Mutating a nanobody against a LeuA allosteric domain protein

The target is a 2-isopropylmalate synthase LeuA allosteric (dimerisation) domain-containing protein from Candidatus Buchananbacteria.

Target sequence: MTQVSLIKMKAEETLPAPKGERFVVHLWPDQKSGHGGEGSSLIDALDACLKRMLNSLKLGEFNGQTSISAWRFLPGSDTDEKLRHRIWVEVTFKGARKCFDGSGETELMAVFAALSVCYRTLFNIELVRVQ

Starting nanobody, numbered sequentially along the chain: QVQLVESGGGSVQAGGSLRLSCAASGKTSSIAIYGWFRQAPGKEREGVAALLTGVGRTYYADSVKGRFTVSLDNAKNTVYLQMNSLKPEDTALYYCAAGGKLSGDLLDEKQYKYWGQGTQVTVSA

Here is the predicted structure of the unmutated complex.
């Protein structure tokens, strides 16, 4: 099990546009290194950012094996604010479709939870947030 | 928390059809996926079909594609497996299953926390 720690994670919507990259996600594995990723959706931005970060950490050997093929935010918990946002994600891995979901107190946390399960399941990489 | 009860099994000649039903009760709002599995004598249990409740998408084992259809009646919390063009190889004990999370392969037993008792399907040549 390879563990990757993240000390900070941030998302921004850069422009309210009908096309192009609208989301930027930044990830910090330590105080000196930040990585950015962009996309037309929050999950595409996080996916791009994760792939860049993993490549920089010399863990990018699997980056070409996955793509986000579909996603949708779903109703989350009405009563537990830590699970208020939920996302369903379909990932294509070596031609096969795999599905993941995640929940969190923000949309970014829900997307991160879903992709964390994906990376653990497919690549034995555990993404761990340190606050 | 979730109970699953299958029905609709029976005996049929090859080329025939059967429809299995799976009535879900309890905390059904927490279900993210329903699955149908089958186990033939002397073989391991295998995934047959799955349905994602949130997005309505369906997934099938290659051996049943085009012959079997999984569907959900949300009002009745009942999942169906329509089995057409049945073959002797489809003879098995069929199980309904449900899970609360999605963690990869939809036809893997590990996705599913809740299981029914099974209903027998027998297809004679």
């Amino acid at each position: 099990m390879t563990q990757v720690s993240l000390i900070k994670m941030k998302a921004e919507e850069t422009l309210p546009a009908p096309k192009g990259e609208r989301f930027v996600v930044h990830l910090w594995p330590d105080q000196k290194s930040g990585h950015g990723g962009e996309g037309s959706s929050l999950i595409d931005a996080l996916d791009a950012c994760l792939k860049r970060m993993l490549n920089s950490l010399k863990l990018g050997e699997f980056n070409g094996q996955t793509s986000i093929s579909a996603w949708r935010f779903l109703p989350g918990s009405d009563t537990d604010e830590k699970l208020r946002h939920r996302i369903w994600v379909e990932v294509t891995f070596k031609g096969a479709r795999k599905c993941f979901d995640g929940s969190g107190e923000t949309e970014l946390m829900a997307v991160f939870a879903a992709l964390s399960v994906c990376y653990r399941t497919l690549f034995n990489i555990e993404l761990v947030r340190v606050q | 928390q979730v109970q699953l009860v299958e029905s609709g099994g029976g005996s049929v000649q090859a080329g025939g059809s059967l429809r299995l039903s799976c009535a879900a009760s309890g905390k059904t709002s927490s279900i993210a996926i329903y699955g149908w599995f089958r186990q033939a004598p002397g073989k391991e249990r295998e995934g047959v079909a799955a349905l994602l409740t949130g997005v309505g998408r369906t997934y099938y084992a290659d051996s049943v594609k085009g012959r079997f259809t999984v569907s959900l009646d949300n009002a009745k919390n009942t999942v169906y497996l329509q089995m057409n063009s049945l073959k002797p190889e489809d003879t098995a004990l069929y199980y309904c299953a449900a899970g609360g999370k999605l963690s990869g392969d939809l036809l893997d037993e590990k996705q599913y926390k809740y299981w029914g008792q099974g209903t027998q399907v027998t297809v004679s040549a």

All structures and binding outcomes here are predictions from modelled complexes, not measurements.

What does mutating binder valine 55 to phenylalanine do to binding strength? Predicted strength falls sharply. Val55, in CDR2, rests against target Arg72 and Trp88, whereas the variant has no reliable placement. The ring is probably too bulky here, and the starting design remains the incumbent.

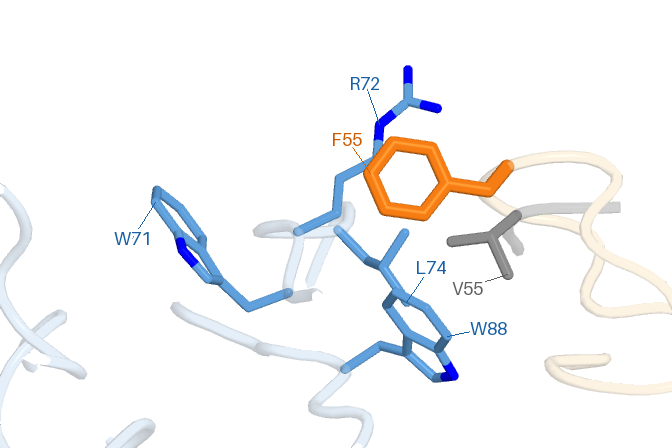
Valine 55 to phenylalanine near target Arg72 and Trp88, with the old side chain gray, the new one orange and target residues blue. Only one of the repeated predictions is pictured each time, with dashes for its possible hydrogen bonds; the text counts only contacts that most of the models share.

Would leucine 52 to isoleucine with glycine 54 to glutamate be expected to raise or lower binding? Neither; it likely stays about the same. Ile52 keeps leucine's contacts with target Trp88 and Cys99, while Glu54 meets target Leu74 and forms a salt bridge with target Arg86. The added contacts bring no evident benefit, and neither mutation is kept.

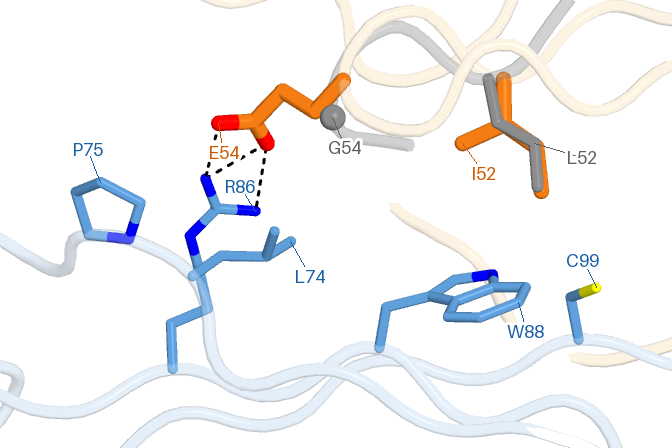
Leucine 52 to isoleucine and glycine 54 to glutamate, with target Leu74, Arg86, Trp88 and Cys99.

Do glycine 99 to serine, lysine 101 to arginine and leucine 106 to valine together favour or disfavour binding? They favour predicted binding, and this variant becomes the incumbent. In CDR3, Ser99 makes no lasting contact, Arg101 grazes target Asp101 and Val117, and Val106 still meets target Cys99. Binder Leu102 newly reaches target Trp88, suggesting a better-seated loop, though this comparison cannot apportion credit.

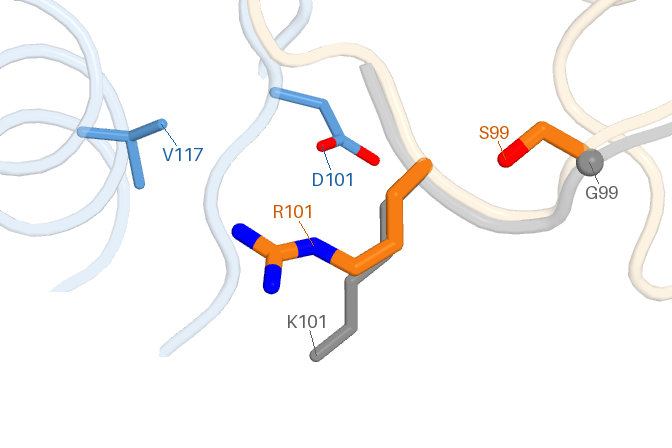
Lysine 101 to arginine and glycine 99 to serine, with target Asp101 and Val117.

How does tyrosine 59 to isoleucine affect binding strength? Computed strength drops steeply. Binder Tyr59 hydrogen-bonds to target Glu90 and lies against target Arg97 and Cys99. Isoleucine has neither hydroxyl nor ring, which may explain why no convincing complex emerges.

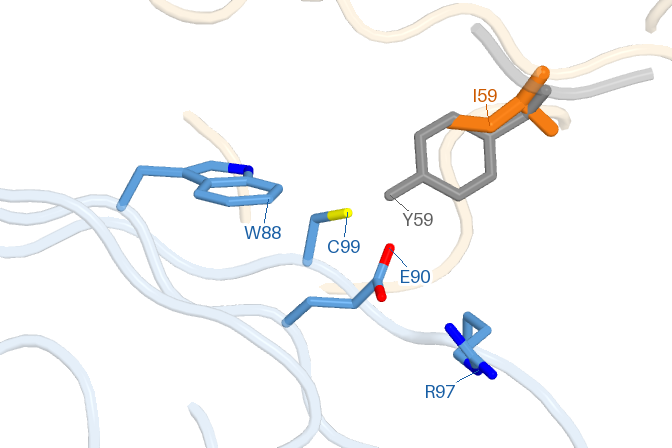
Tyrosine 59 to isoleucine, with target Glu90, Arg97 and Cys99.

Would arginine 101 to serine, leucine 102 to glutamate and aspartate 105 to asparagine raise or lower binding? They are predicted to lower it greatly, leaving no dependable pose. In the incumbent, Leu102 lies against target Trp88, Cys99, Phe100 and Asp101, and binder Asp105 pairs with target Lys98. Putting charge on that largely nonpolar patch and removing the salt bridge could both hurt.

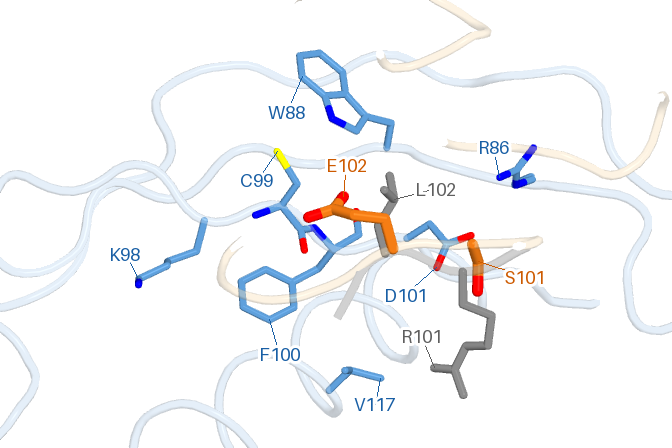
Leucine 102 to glutamate and arginine 101 to serine, overlaid on the incumbent's pose near target Trp88, Phe100 and Asp101.

Does returning valine 106 to leucine favour or disfavour binding? It disfavours modelled binding. Either side chain touches target Cys99, but with leucine, binder Tyr59 loses its packing against target Arg97. This isolated reversal supports keeping valine, perhaps because its smaller size lets neighbours settle.

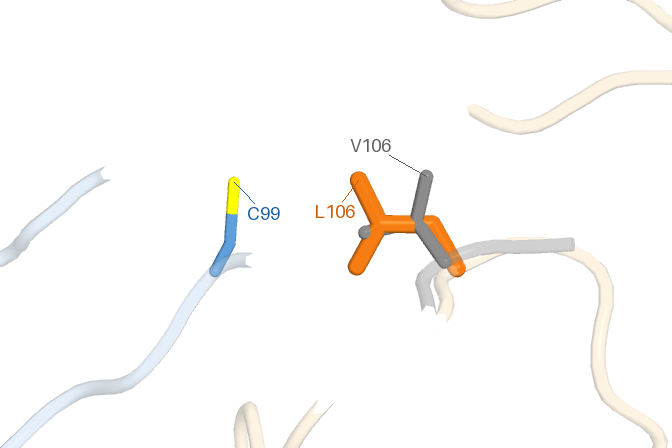
Valine 106 to leucine, with target Cys99.

What is the impact of leucine 102 to isoleucine? Predicted strength is essentially unaffected, and leucine stays. Ile102 preserves the packing along target Cys99 to Asp101 and the backbone hydrogen bonds to the latter. It gives up target Trp88, while binder Val55 gains target Leu74. A similarly sized aliphatic residue seems acceptable here.

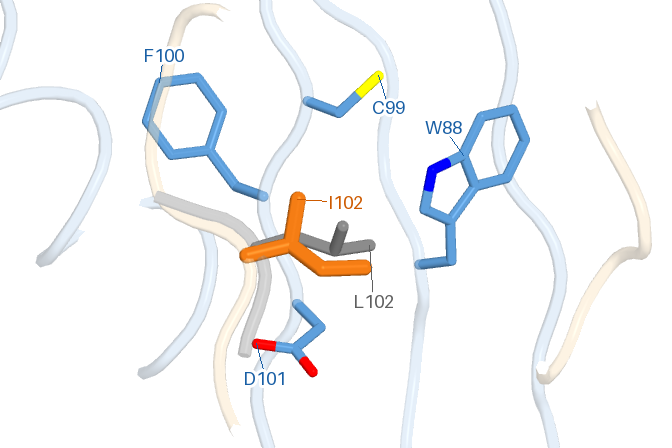
Leucine 102 to isoleucine, with target Trp88, Cys99, Phe100 and Asp101.

Relative to the incumbent, would leucine 52 to tryptophan, tyrosine 59 to arginine and glycine 100 to lysine raise or lower binding? A large decrease is expected, with no trustworthy docking. Trp52 may crowd target Trp88, which leucine contacts. Arg59 replaces a hydrogen-bonding ring with positive charge beside target Arg97, and Lys100 adds another near target Arg86. Any of these could be responsible.

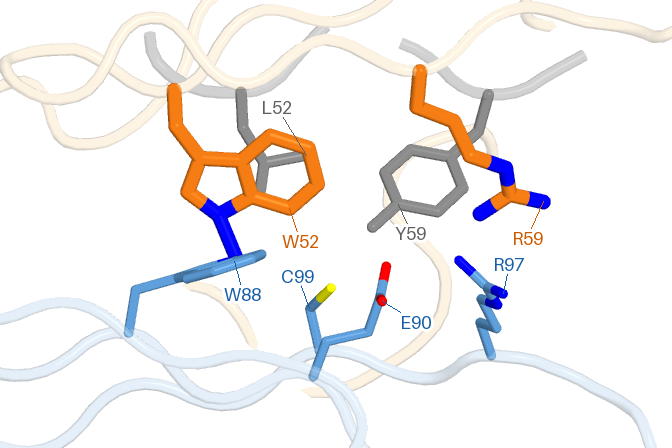
Tyrosine 59 to arginine and leucine 52 to tryptophan, with target Trp88, Glu90 and Arg97.

Is serine 103 to tyrosine favourable or unfavourable? It favours predicted binding and joins the incumbent. The contacts do not explain why. Serine's backbone hydrogen bond to target Cys99 gives way to glancing contacts with target Cys99, Phe100, Val117 and Thr121. Binder Leu102 also loses its contact with target Trp88 and a backbone bond to target Asp101.

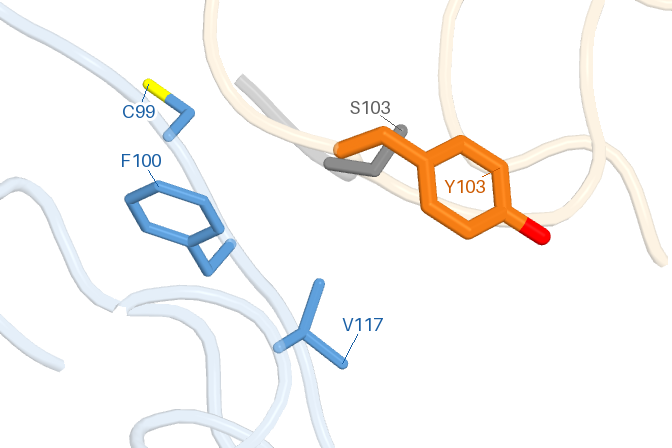
Serine 103 to tyrosine, with target Cys99, Phe100 and Val117.

How does binding strength respond to valine 55 to serine, arginine 101 to aspartate and leucine 102 to phenylalanine? Modelled strength plunges, and the binder finds no clear position. The incumbent's Arg101 now forms a salt bridge and a hydrogen bond with target Asp101, which aspartate would probably repel. Ser55 offers target Trp88 less nonpolar surface, and Phe102 may overfill leucine's place.

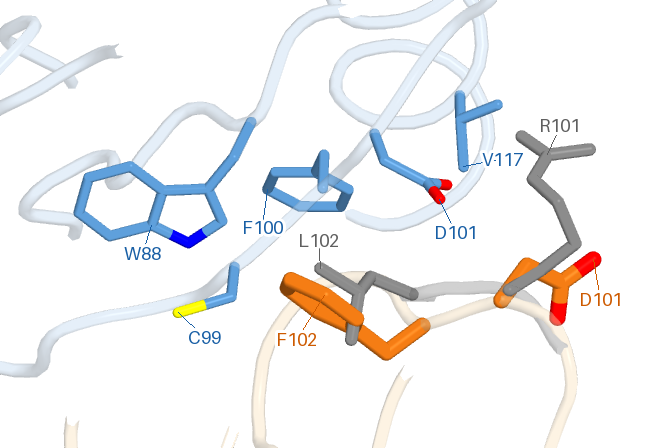
Leucine 102 to phenylalanine and arginine 101 to aspartate, overlaid on the incumbent's pose near target Phe100 and Asp101.

Should leucine 102 to phenylalanine, glycine 104 to serine and valine 106 to methionine raise or lower binding? Lower it substantially, according to the prediction. All three original residues contact target Cys99, with binder Gly104 bonding backbone to backbone. Enlarging them together plausibly pushes CDR3 off this strand, consistent with the lack of a credible complex.

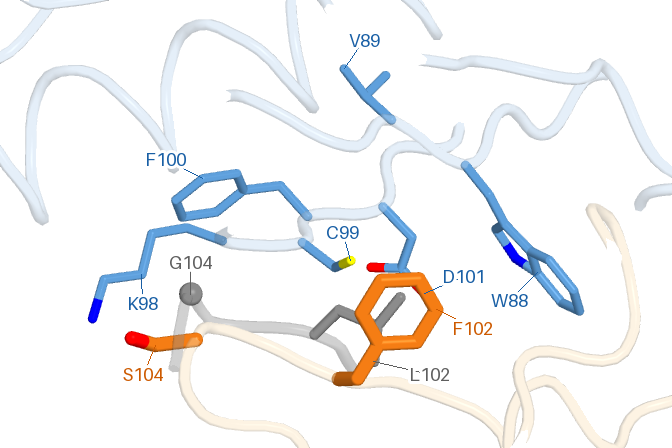
Leucine 102 to phenylalanine and glycine 104 to serine, with target Lys98, Cys99 and Phe100.

Does leucine 52 to glutamine with tyrosine 103 to phenylalanine favour or disfavour binding? It strongly disfavours computed binding. Gln52 keeps target Trp88 but loses target Cys99, while Phe103 skims the same residues as tyrosine. A new backbone hydrogen bond from binder Gly100 to target Arg86 does not compensate. A polar amide in a nonpolar spot is the likelier culprit, though the missing hydroxyl may matter.

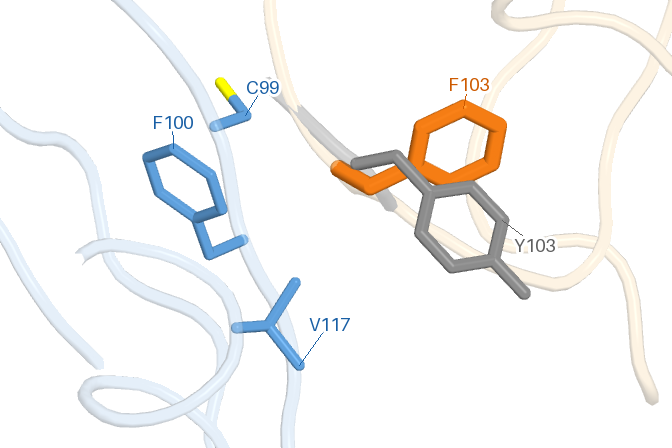
Tyrosine 103 to phenylalanine, with target Cys99, Phe100 and Val117.

What effect do arginine 57 to lysine, tyrosine 59 to leucine and tyrosine 103 to lysine have? Predicted binding strength decreases greatly. Lys57 still touches target Trp88 but lacks arginine's salt bridge to target Glu90, and Leu59 holds none of tyrosine's contacts. Losing both links to Glu90 probably outweighs Lys103 meeting target Val117 and binder Leu102 regaining its backbone bond to target Asp101.

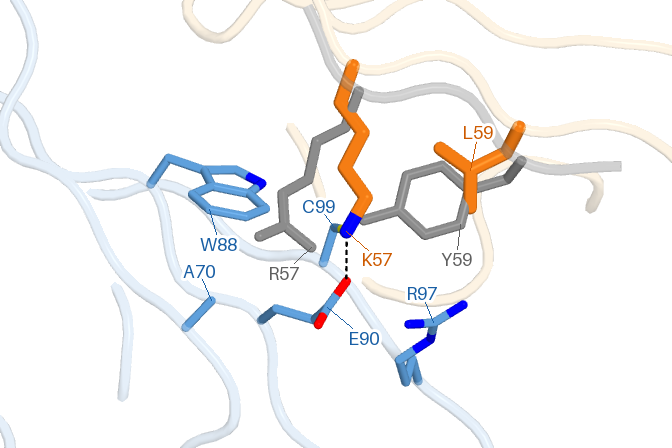
Arginine 57 to lysine and tyrosine 59 to leucine, with target Trp88, Glu90 and Arg97.

Would arginine 101 to leucine with glycine 104 to asparagine be expected to raise or lower binding? Lower it, most likely by a wide margin, with no well-defined pose. Leucine cannot reproduce arginine's salt bridge to target Asp101, and asparagine may obstruct glycine's close backbone approach to target Cys99.

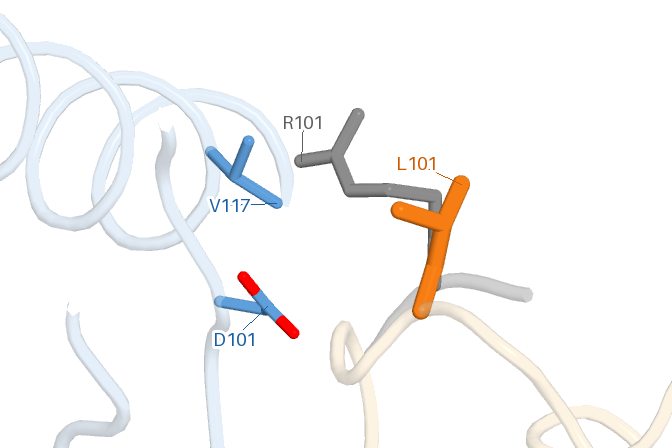
Arginine 101 to leucine, with target Asp101 and Val117.

Do leucine 52 to isoleucine and glycine 100 to asparagine favour or disfavour binding? They favour predicted binding, and both are kept. Ile52 retains target Trp88 and Cys99, and Asn100, like glycine, only brushes target Asp101. Binder Val55 gains target Leu74, hinting at a subtle repositioning, but that contact also appears in a neutral variant, and neither mutation is tested alone.

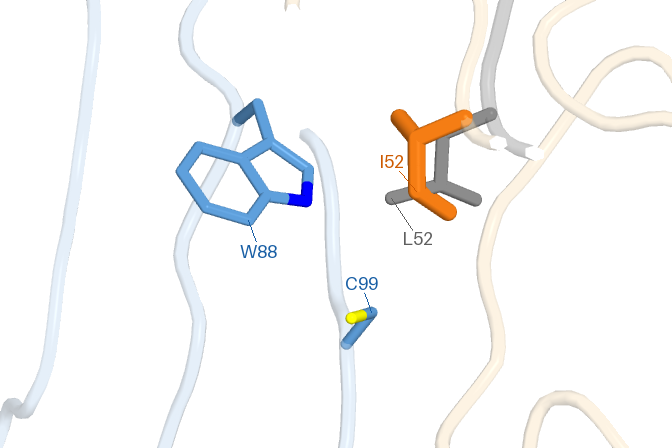
Leucine 52 to isoleucine, with target Trp88 and Cys99.

This last variant is the best overall and is predicted to bind far better than the starting nanobody. Its new residues are Ile52, Ser99, Asn100, Arg101, Tyr103 and Val106.

Final sequence: QVQLVESGGGSVQAGGSLRLSCAASGKTSSIAIYGWFRQAPGKEREGVAALITGVGRTYYADSVKGRFTVSLDNAKNTVYLQMNSLKPEDTALYYCAASNRLYGDVLDEKQYKYWGQGTQVTVSA

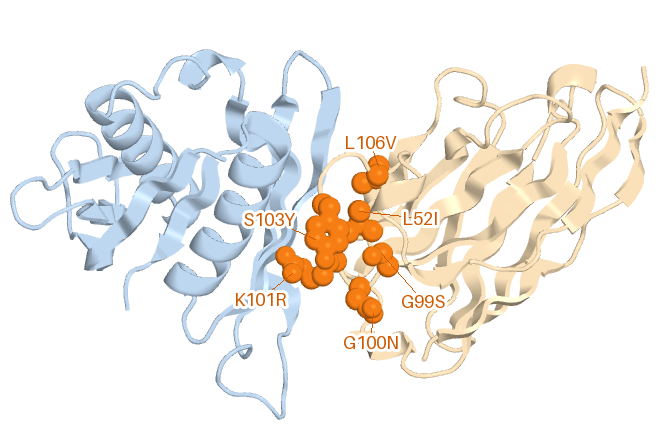
The final complex, with the target pale blue, the binder pale orange and the mutated side chains as orange spheres.

In CDR2, the predictions favour modest aliphatic side chains at binder positions 52 and 55, around target Trp88. They also favour binder Arg57 and Tyr59, which engage target Glu90, with the tyrosine ring covering target Arg97 and Cys99.

In CDR3, they favour a close fit along the target strand from Lys98 to Asp101. Binder Arg101 and Asp105 supply complementary charges, leucine or isoleucine at 102 and valine at 106 supply packing, and Gly104 supplies a backbone hydrogen bond. Tyrosine is preferred to serine at 103 for unclear reasons. The predictions argue directly against phenylalanine at 55, isoleucine at 59 and leucine at 106. Combined mutations suggest, less certainly, avoiding polar or oversized residues at 52 and 102, any side chain at 104, and loss of the salt bridges.